# Designing a minibinder against a SnoaL-like protein

The target is a SnoaL-like domain-containing protein from Leotiomyceta, possibly just one domain of it: MPSEQQPPTIMSTDQTPEEQKNIDICKQYMSIAYNPKENKGASSVQHLCHPDSWFWSPSTFPGCETPMDYAESHSHVMSSVPDLHILRYDQAWSKTSHVLLRYTAEGHFKGEPYQGIEPNGHHARWSAAAIFEVEEGKIRSFTKDWDQKVMQIQLGWAPVVGGSENPRWDVEALRKPEEARRKKA

The starting binder is a 70-residue miniprotein: MDYRKMTLEELEVELKEALRLLDYYESGGDPSLSPQERKAVIMRAKNNIFRATYYIEENLKDPNFAAKHR

Predicted starting complex, target first:
């Protein structure tokens, strides 16, 4: 069985009721955005978003300026990855109005061709972190960080560069930074 | 541009312009746009329709809404 990269599962236990409500709103947004049956584009999430809301990611999703744009972008990805979904939330917590969702998403490249690449049936599974601010029950900001290259390589959308000379990342080494910091203490 | 501070009249002008631009681009206006550029201007127009509509509704609920935020 090929090794799967999976972060540890952590659930916060010290949320206030309002903080939990904010977490639930963000999960509702993500559940729509990552659901091929519910995501008909930007309009499917508009009711969860502040009119002045914004989206940002450091190097991905060019042209996405709002959480509505983000959902629109994912509705197009689902034509190629028709079973795209969030497998689980590995972390879900809030401090006051800010929410962090670290999640594992997955799907198979079995829909429409992607940028001239024919579907190959490959399974991909990857982790991402989403950070939100919620204002009066509406998403006010959404930022995302992830290693998109992991997904692209798994789907065959990007080549493995240096992989034969660079020993594949040891999945355990990716999980061990937290443990290593604890041992140094 | 802070839609929260606009009067109802100003918001109606903004909404009318956003609707005009949406129709213009969706009907093929500005044929020099790439497909990607066309999608972007359409999305921006739709976002502005949402923003203007939202604050129009707030002003209809509270006629002093804009004055409270100026």
């Amino acid at each position: 069985m090929p090794s799967e990269q999976q972060p540890p599962t952590i659930m916060s236990t010290d949320q206030t009721p309002e903080e939990q409500k904010n977490i639930d709103i963000c999960k509702q947004y993500m559940s729509i955005a990552y659901n091929p049956k519910e995501n008909k584009g930007a309009s499917s999430v508009q009711h969860l978003c502040h009119p002045d809301s914004w989206f940002w990611s450091p190097s991905t999703f060019p042209g996405c300026e709002t959480p509505m744009d983000y959902a629109e972008s994912h509705s197009h990805v689902m034509s190629s990855v028709p079973d795209l979904h969030i497998l689980r939330y590995d972390q879900a917590w809030s401090k006051t109005s800010h929410v962090l969702l670290r999640y594992t998403a997955e799907g198979h490249f079995k829909g429409e061709p992607y940028q001239g690449i024919e579907p190959n049936g490959h399974h991909a599974r990857w982790s991402a972190a989403a950070i939100f601010e919620v204002e009066e029950g509406k998403i006010r900001s959404f930022t995302k960080d992830w290693d998109q290259k992991v997904m692209q390589i798994q789907l065959g959308w990007a080549p493995v560069v240096g992989g034969s000379e660079n020993p594949r990342w040891d999945v355990e080494a990716l999980r061990k930074p937290e443990e290593a910091r604890r041992k140094k203490a | 541009m802070d839609y929260r501070k606009m009067t109802l009249e100003e918001l109606e002008v903004e909404l009318k312009e956003a609707l005009r631009l949406l129709d213009y681009y969706e009907s093929g206006g500005d044929p020099s746009l790439s497909p990607q550029e066309r999608k972007a201007v359409i999305m921006r127009a739709k976002n502005n329709i949402f923003r203007a509509t939202y604050y129009i509704e707030e002003n209809l609920k509270d006629p002093n809404f804009a004055a409270k935020h100026r």

The site on the target combines helical residues (Ala42, Gln46, Met68, Asp69, Glu72, Ser73 and His76) with two stretches of loop, Cys49 to Asp52 and Pro62 to Thr66. The binder meets it with its second helix. The structures here are computer models, so read every effect on binding as a prediction rather than a measurement. Each design is made from, and compared with, the best one so far, called the parent.

## Binder helix 2 and the target's Pro51 loop

The first design makes three replacements in the binder: Asn47 to Gln, Phe50 to Tyr and Tyr55 to Phe. In the parent, Asn47 hydrogen-bonds to the target's Asp69, and Phe50 rests against the target's Gln46, Pro51 and Met68. Tyr55 lies on that same proline and hydrogen-bonds to the neighboring Asp52. The predicted effect is negative. The model cannot place this binder with confidence, and with three changes at once, none can be singled out.

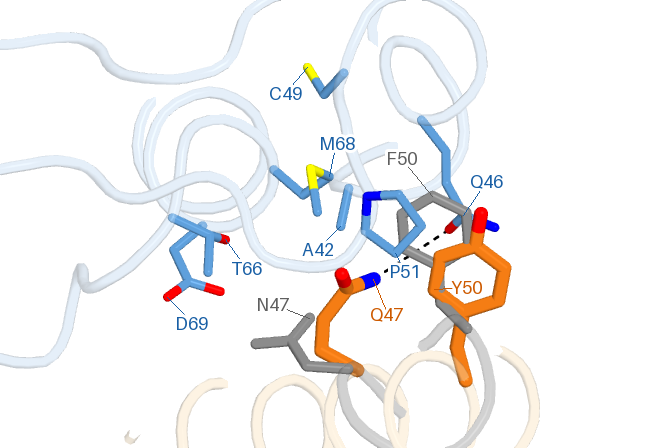
Phe50 to Tyr and Asn47 to Gln, with old side chains in gray, new ones in orange and target residues, including Gln46, Pro51, Met68 and Asp69, in blue. The close-ups each come from a single predicted structure, whose polar contacts are dashed; the text counts only contacts that most of the models share.

Next comes Tyr55 to Phe alone, which keeps the ring that meets the target's Pro51 and removes the hydroxyl. This design is predicted to bind much more weakly, and it has no reliable pose. Since the hydroxyl is the only difference, the hydrogen bond to the target's Asp52 probably matters a good deal.

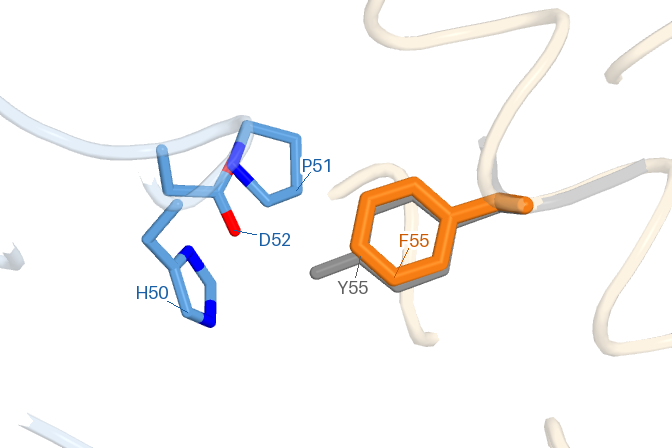
Tyr55 to Phe, overlaid on the parent's pose beside the target's His50, Pro51 and Asp52.

Replacing binder Tyr55 with Asp puts a short, acidic side chain where the ring touched the target's Pro51 and Asp52. Predicted binding is far weaker, again without a trustworthy placement. Aspartate offers little surface to the proline and would likely repel the target's aspartate.

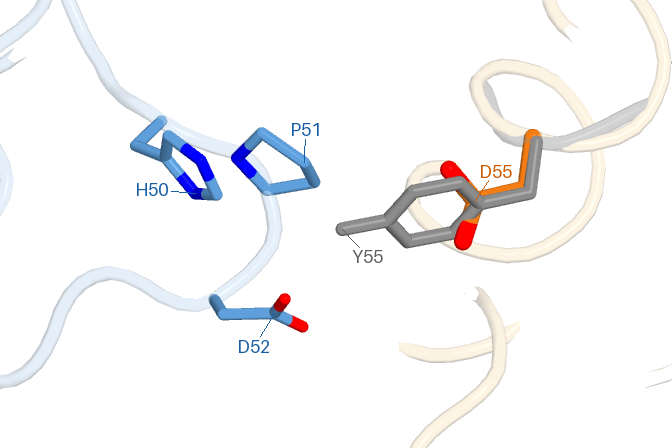
Tyr55 to Asp, superposed on the parent's pose near the target's His50, Pro51 and Asp52.

Binder Tyr55 to His offers those same target residues a smaller ring that can donate a hydrogen bond. It scores below the parent, and its pose is uncertain too. Histidine may be too short to do both of tyrosine's jobs, covering the proline and reaching the aspartate.

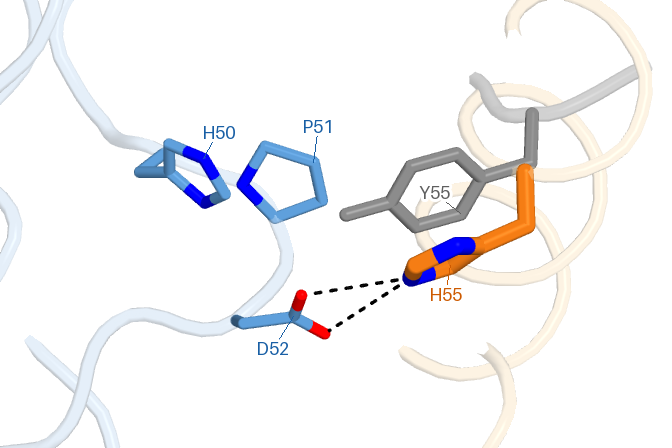
Tyr55 to His, with the target's His50, Pro51 and Asp52.

## The acidic patch at the target's Glu65, Asp69 and Glu72

Binder Arg44 forms a salt bridge with the target's Glu65. With Arg44 changed to Tyr, the design is predicted to bind worse. No dependable pose emerges, but the loss of the charge pair is a reasonable explanation.

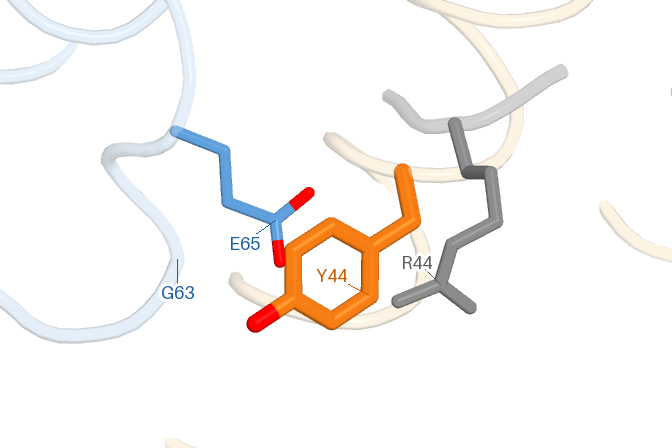
Arg44 to Tyr, near the target's Gly63 and Glu65.

One residue earlier, binder Met43 lies against the target's Asp69 and Glu72. Changing Met43 to Arg has a positive predicted effect, and this design becomes the parent. The arginine still touches Asp69, and it adds a salt bridge to Glu72 and a hydrogen bond to the backbone of the target's Gly63. It seems to supply methionine's long stalk plus a charged tip suited to acidic surroundings.

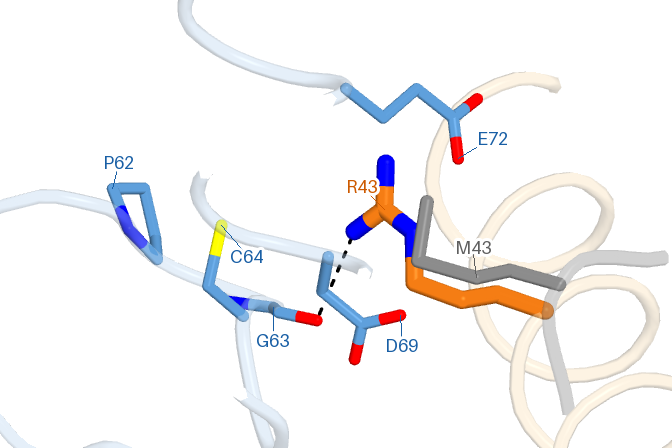
Met43 to Arg, among the target's Gly63, Asp69 and Glu72.

The following design combines Lys39 to Arg and Lys46 to Arg in helix 2 with Ala67 to Glu in helix 3. None of these binder residues touches the target consistently in the parent. Predicted binding is stronger, so all three replacements carry forward. The new side chains make no steady contact either, although binder Asn47 now packs against the target's Thr66. The contacts do not reveal which replacement helps, or why.

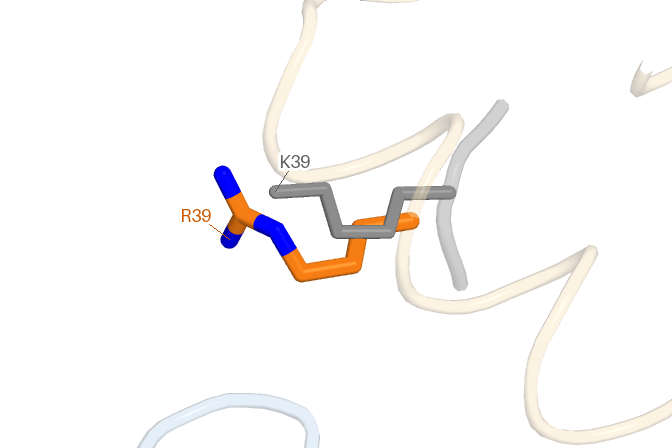
Lys39 to Arg, with no target residue near enough to draw.

Binder Arg43, which reaches the target's Gly63, Asp69 and Glu72, is now replaced with Ser. The result is predicted to bind more weakly. Serine only grazes Asp69, and presumably lacks both the length and the charge to engage the others.

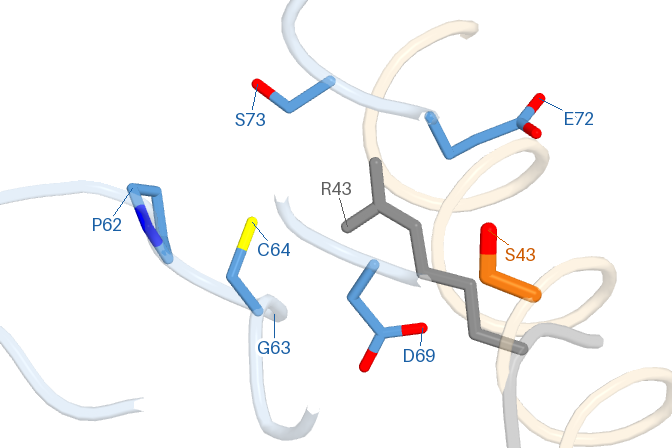
Arg43 to Ser, with the target's Gly63, Asp69 and Glu72.

Arg43 to Leu presents the same three target residues with a nonpolar side chain. This design scores below the parent. Leucine sits against Asp69 and Glu72 much as the original methionine did, but the salt bridge and backbone hydrogen bond are gone, as is the packing of binder Asn47 on the target's Thr66. Filling the space apparently cannot substitute for arginine's polar contacts.

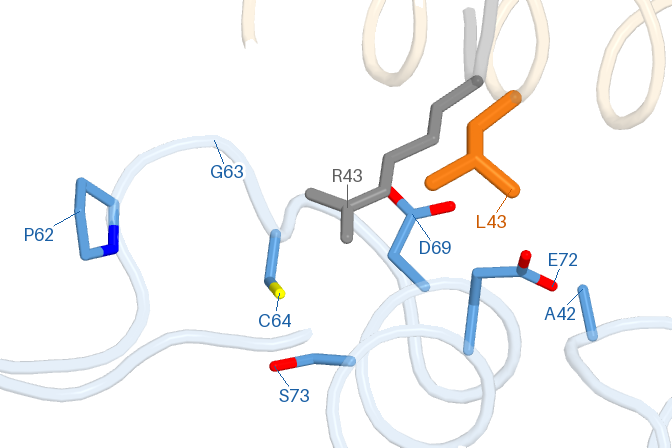
Arg43 to Leu, beside the target's Gly63, Asp69 and Glu72.

Another design changes binder Arg43 to Met, Asn47 to Arg and His69 to Asn. In the parent, Arg43 has the contacts just described, Asn47 hydrogen-bonds to the target's Thr66 and Asp69, and His69, in helix 3, has no lasting contact. Together they have a negative predicted effect. Met43 only packs against the target's Asp69 and Glu72, while Arg47 stays against Thr66 and trades the hydrogen bonds for a salt bridge to Glu65. Binder Asn69 makes no steady contact. The earlier comparison of Met and Arg at position 43 suggests that this reversal contributes, so Arg47 cannot be judged on its own.

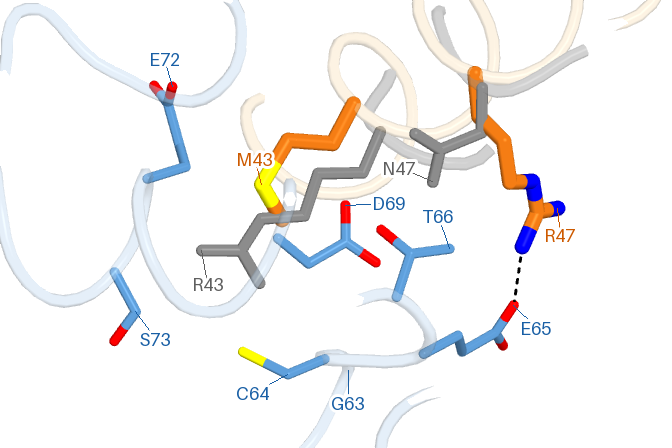
Arg43 to Met and Asn47 to Arg, with the target's Glu65, Thr66, Asp69 and Glu72.

## The binder's contacts with the two target loops

Binder Phe50 nestles among the target's Gln46, His50, Pro51 and Met68. Replace it with Lys and the design is predicted to bind far worse. The lysine finds no steady partner, and the binder shifts position. Binder Arg43 moves its salt bridge from the target's Glu72 to Asp69 and packs against Gly63, while binder Arg4 pairs with the target's Glu135. The phenyl ring probably anchors the helix, and new salt bridges elsewhere do not appear to compensate for losing it.

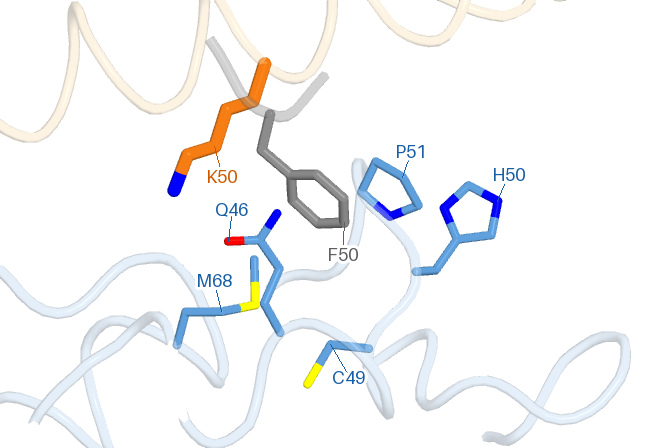
Phe50 to Lys, facing the target's Gln46, His50, Pro51 and Met68.

Binder Arg44 to Phe replaces the side chain that pairs with the target's Glu65. The predicted effect is strongly negative. Phenylalanine makes no consistent contact, and binder Arg43 also loses its salt bridge to the target's Glu72. Both aromatic replacements at position 44 point to a need for positive charge opposite the glutamate.

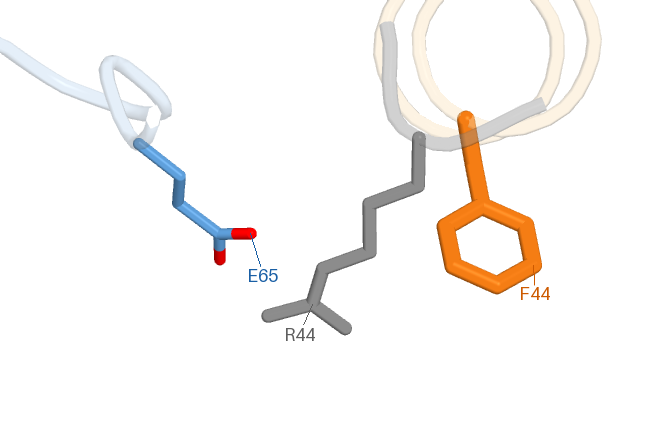
Arg44 to Phe, next to the target's Glu65.

Binder Phe50 to His puts a different ring among the target's Gln46, His50, Pro51 and Met68. It scores far below the parent. The new histidine still touches Gln46, Pro51 and Met68, losing only the target's His50. That modest change hardly explains so large a drop, though a smaller, more polar ring plausibly fits poorly against proline and methionine.

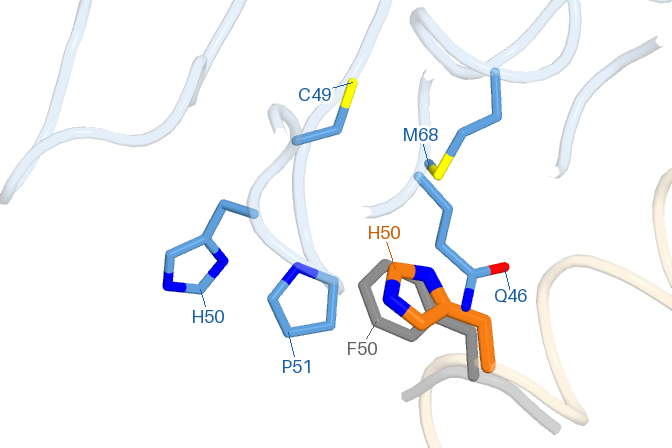
Binder Phe50 to His, with the target's Gln46, His50, Pro51 and Met68.

A turn farther along the helix, binder Tyr54 leans on the target's Pro51. With Tyr54 changed to Lys, predicted binding is much weaker, and the model settles on no convincing pose. Proline packs well against aromatic faces, which a flexible, charged lysine probably cannot imitate.

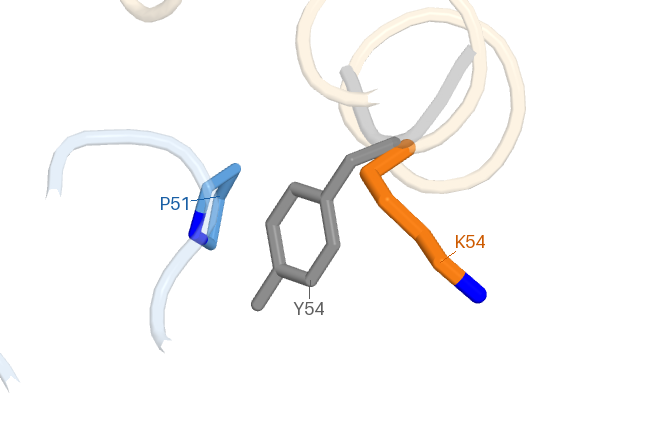
Tyr54 to Lys, laid over the parent's pose by the target's Pro51.

Tyr54 to His gives the target's Pro51 a smaller ring to meet. Predicted binding is about unchanged, and the parent keeps its tyrosine. Histidine preserves the proline contact, suggesting that position 54 needs a flat ring but, unlike position 55, can do without tyrosine's hydroxyl.

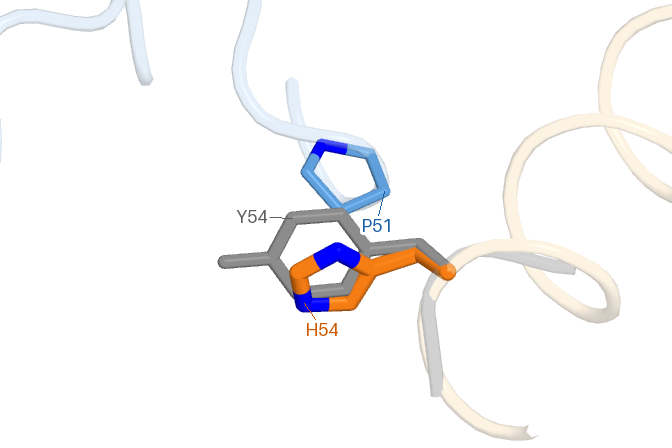
Tyr54 to His, against the target's Pro51.

## The middle of binder helix 2

Binder Ala45, which has no steady contact with the target, is replaced with Pro. This design is predicted to bind more tightly and becomes the parent. The proline makes no steady contact itself, but its neighbor Arg46 now packs against the target's Ala42 and forms a salt bridge with Asp69. Proline lacks the backbone NH that a helix uses for hydrogen bonding and often bends or breaks one. Here a local distortion may bring Arg46 within reach of the target, though that is only an inference.

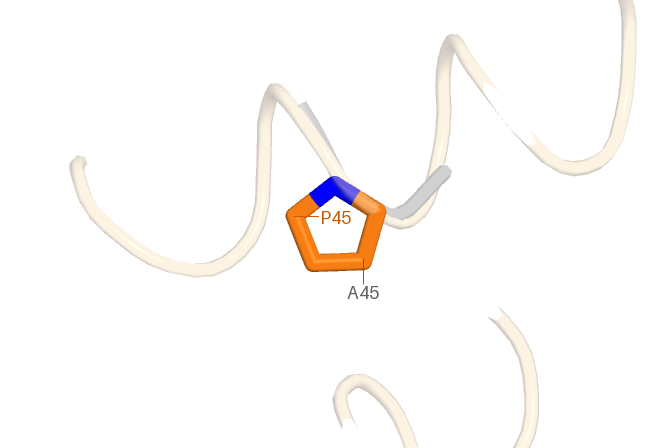
Ala45 to Pro, with no target residue close enough to show.

## The interface as a whole

That last design is the best overall: MDYRKMTLEELEVELKEALRLLDYYESGGDPSLSPQERRAVIRRPRNNIFRATYYIEENLKDPNFAEKHR

It carries Lys39 to Arg, Met43 to Arg, Ala45 to Pro, Lys46 to Arg and Ala67 to Glu. It is predicted to bind far better than the starting design, and its modeled interface is confident. In this model, binder Arg39 also packs against the target's His76 and hydrogen-bonds to it.

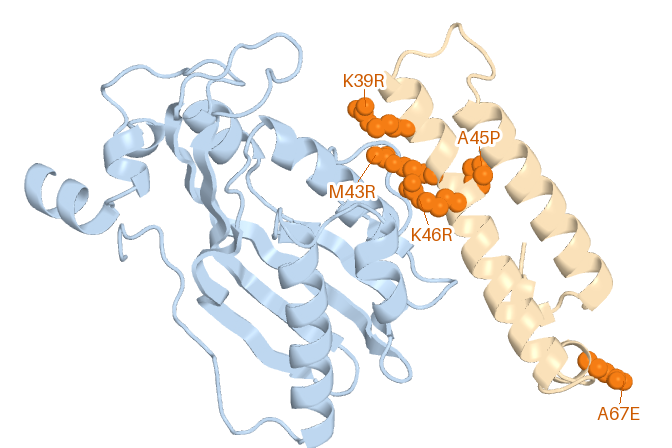
The final complex, with the target in pale blue, the binder in pale orange and side chains that differ from the start as orange spheres.

The predictions favor a helix with aromatic residues around the target's Pro51 and positive charges facing its acidic patch. In the aromatic group, the binder does best with Phe at position 50, Tyr at 55 for its hydrogen bond to the target's Asp52, and a ring at 54, where Tyr or His serves. On the charged side, the models prefer Arg43 for the target's Glu72 and Gly63 backbone, and Arg44 for Glu65. Arg46 reaches the target's Asp69 once Pro45 is present, which is no general case for putting proline in helices.

Binder Asn47 hydrogen-bonds to the target's Thr66 and Asp69, and binder Arg51 contacts Pro51 and pairs with Asp52. Both look worth keeping, although neither is tested alone. The predictions argue against Lys at binder positions 50 and 54, His at 50, Phe, Asp or His at 55, aromatics at 44, and uncharged side chains at 43.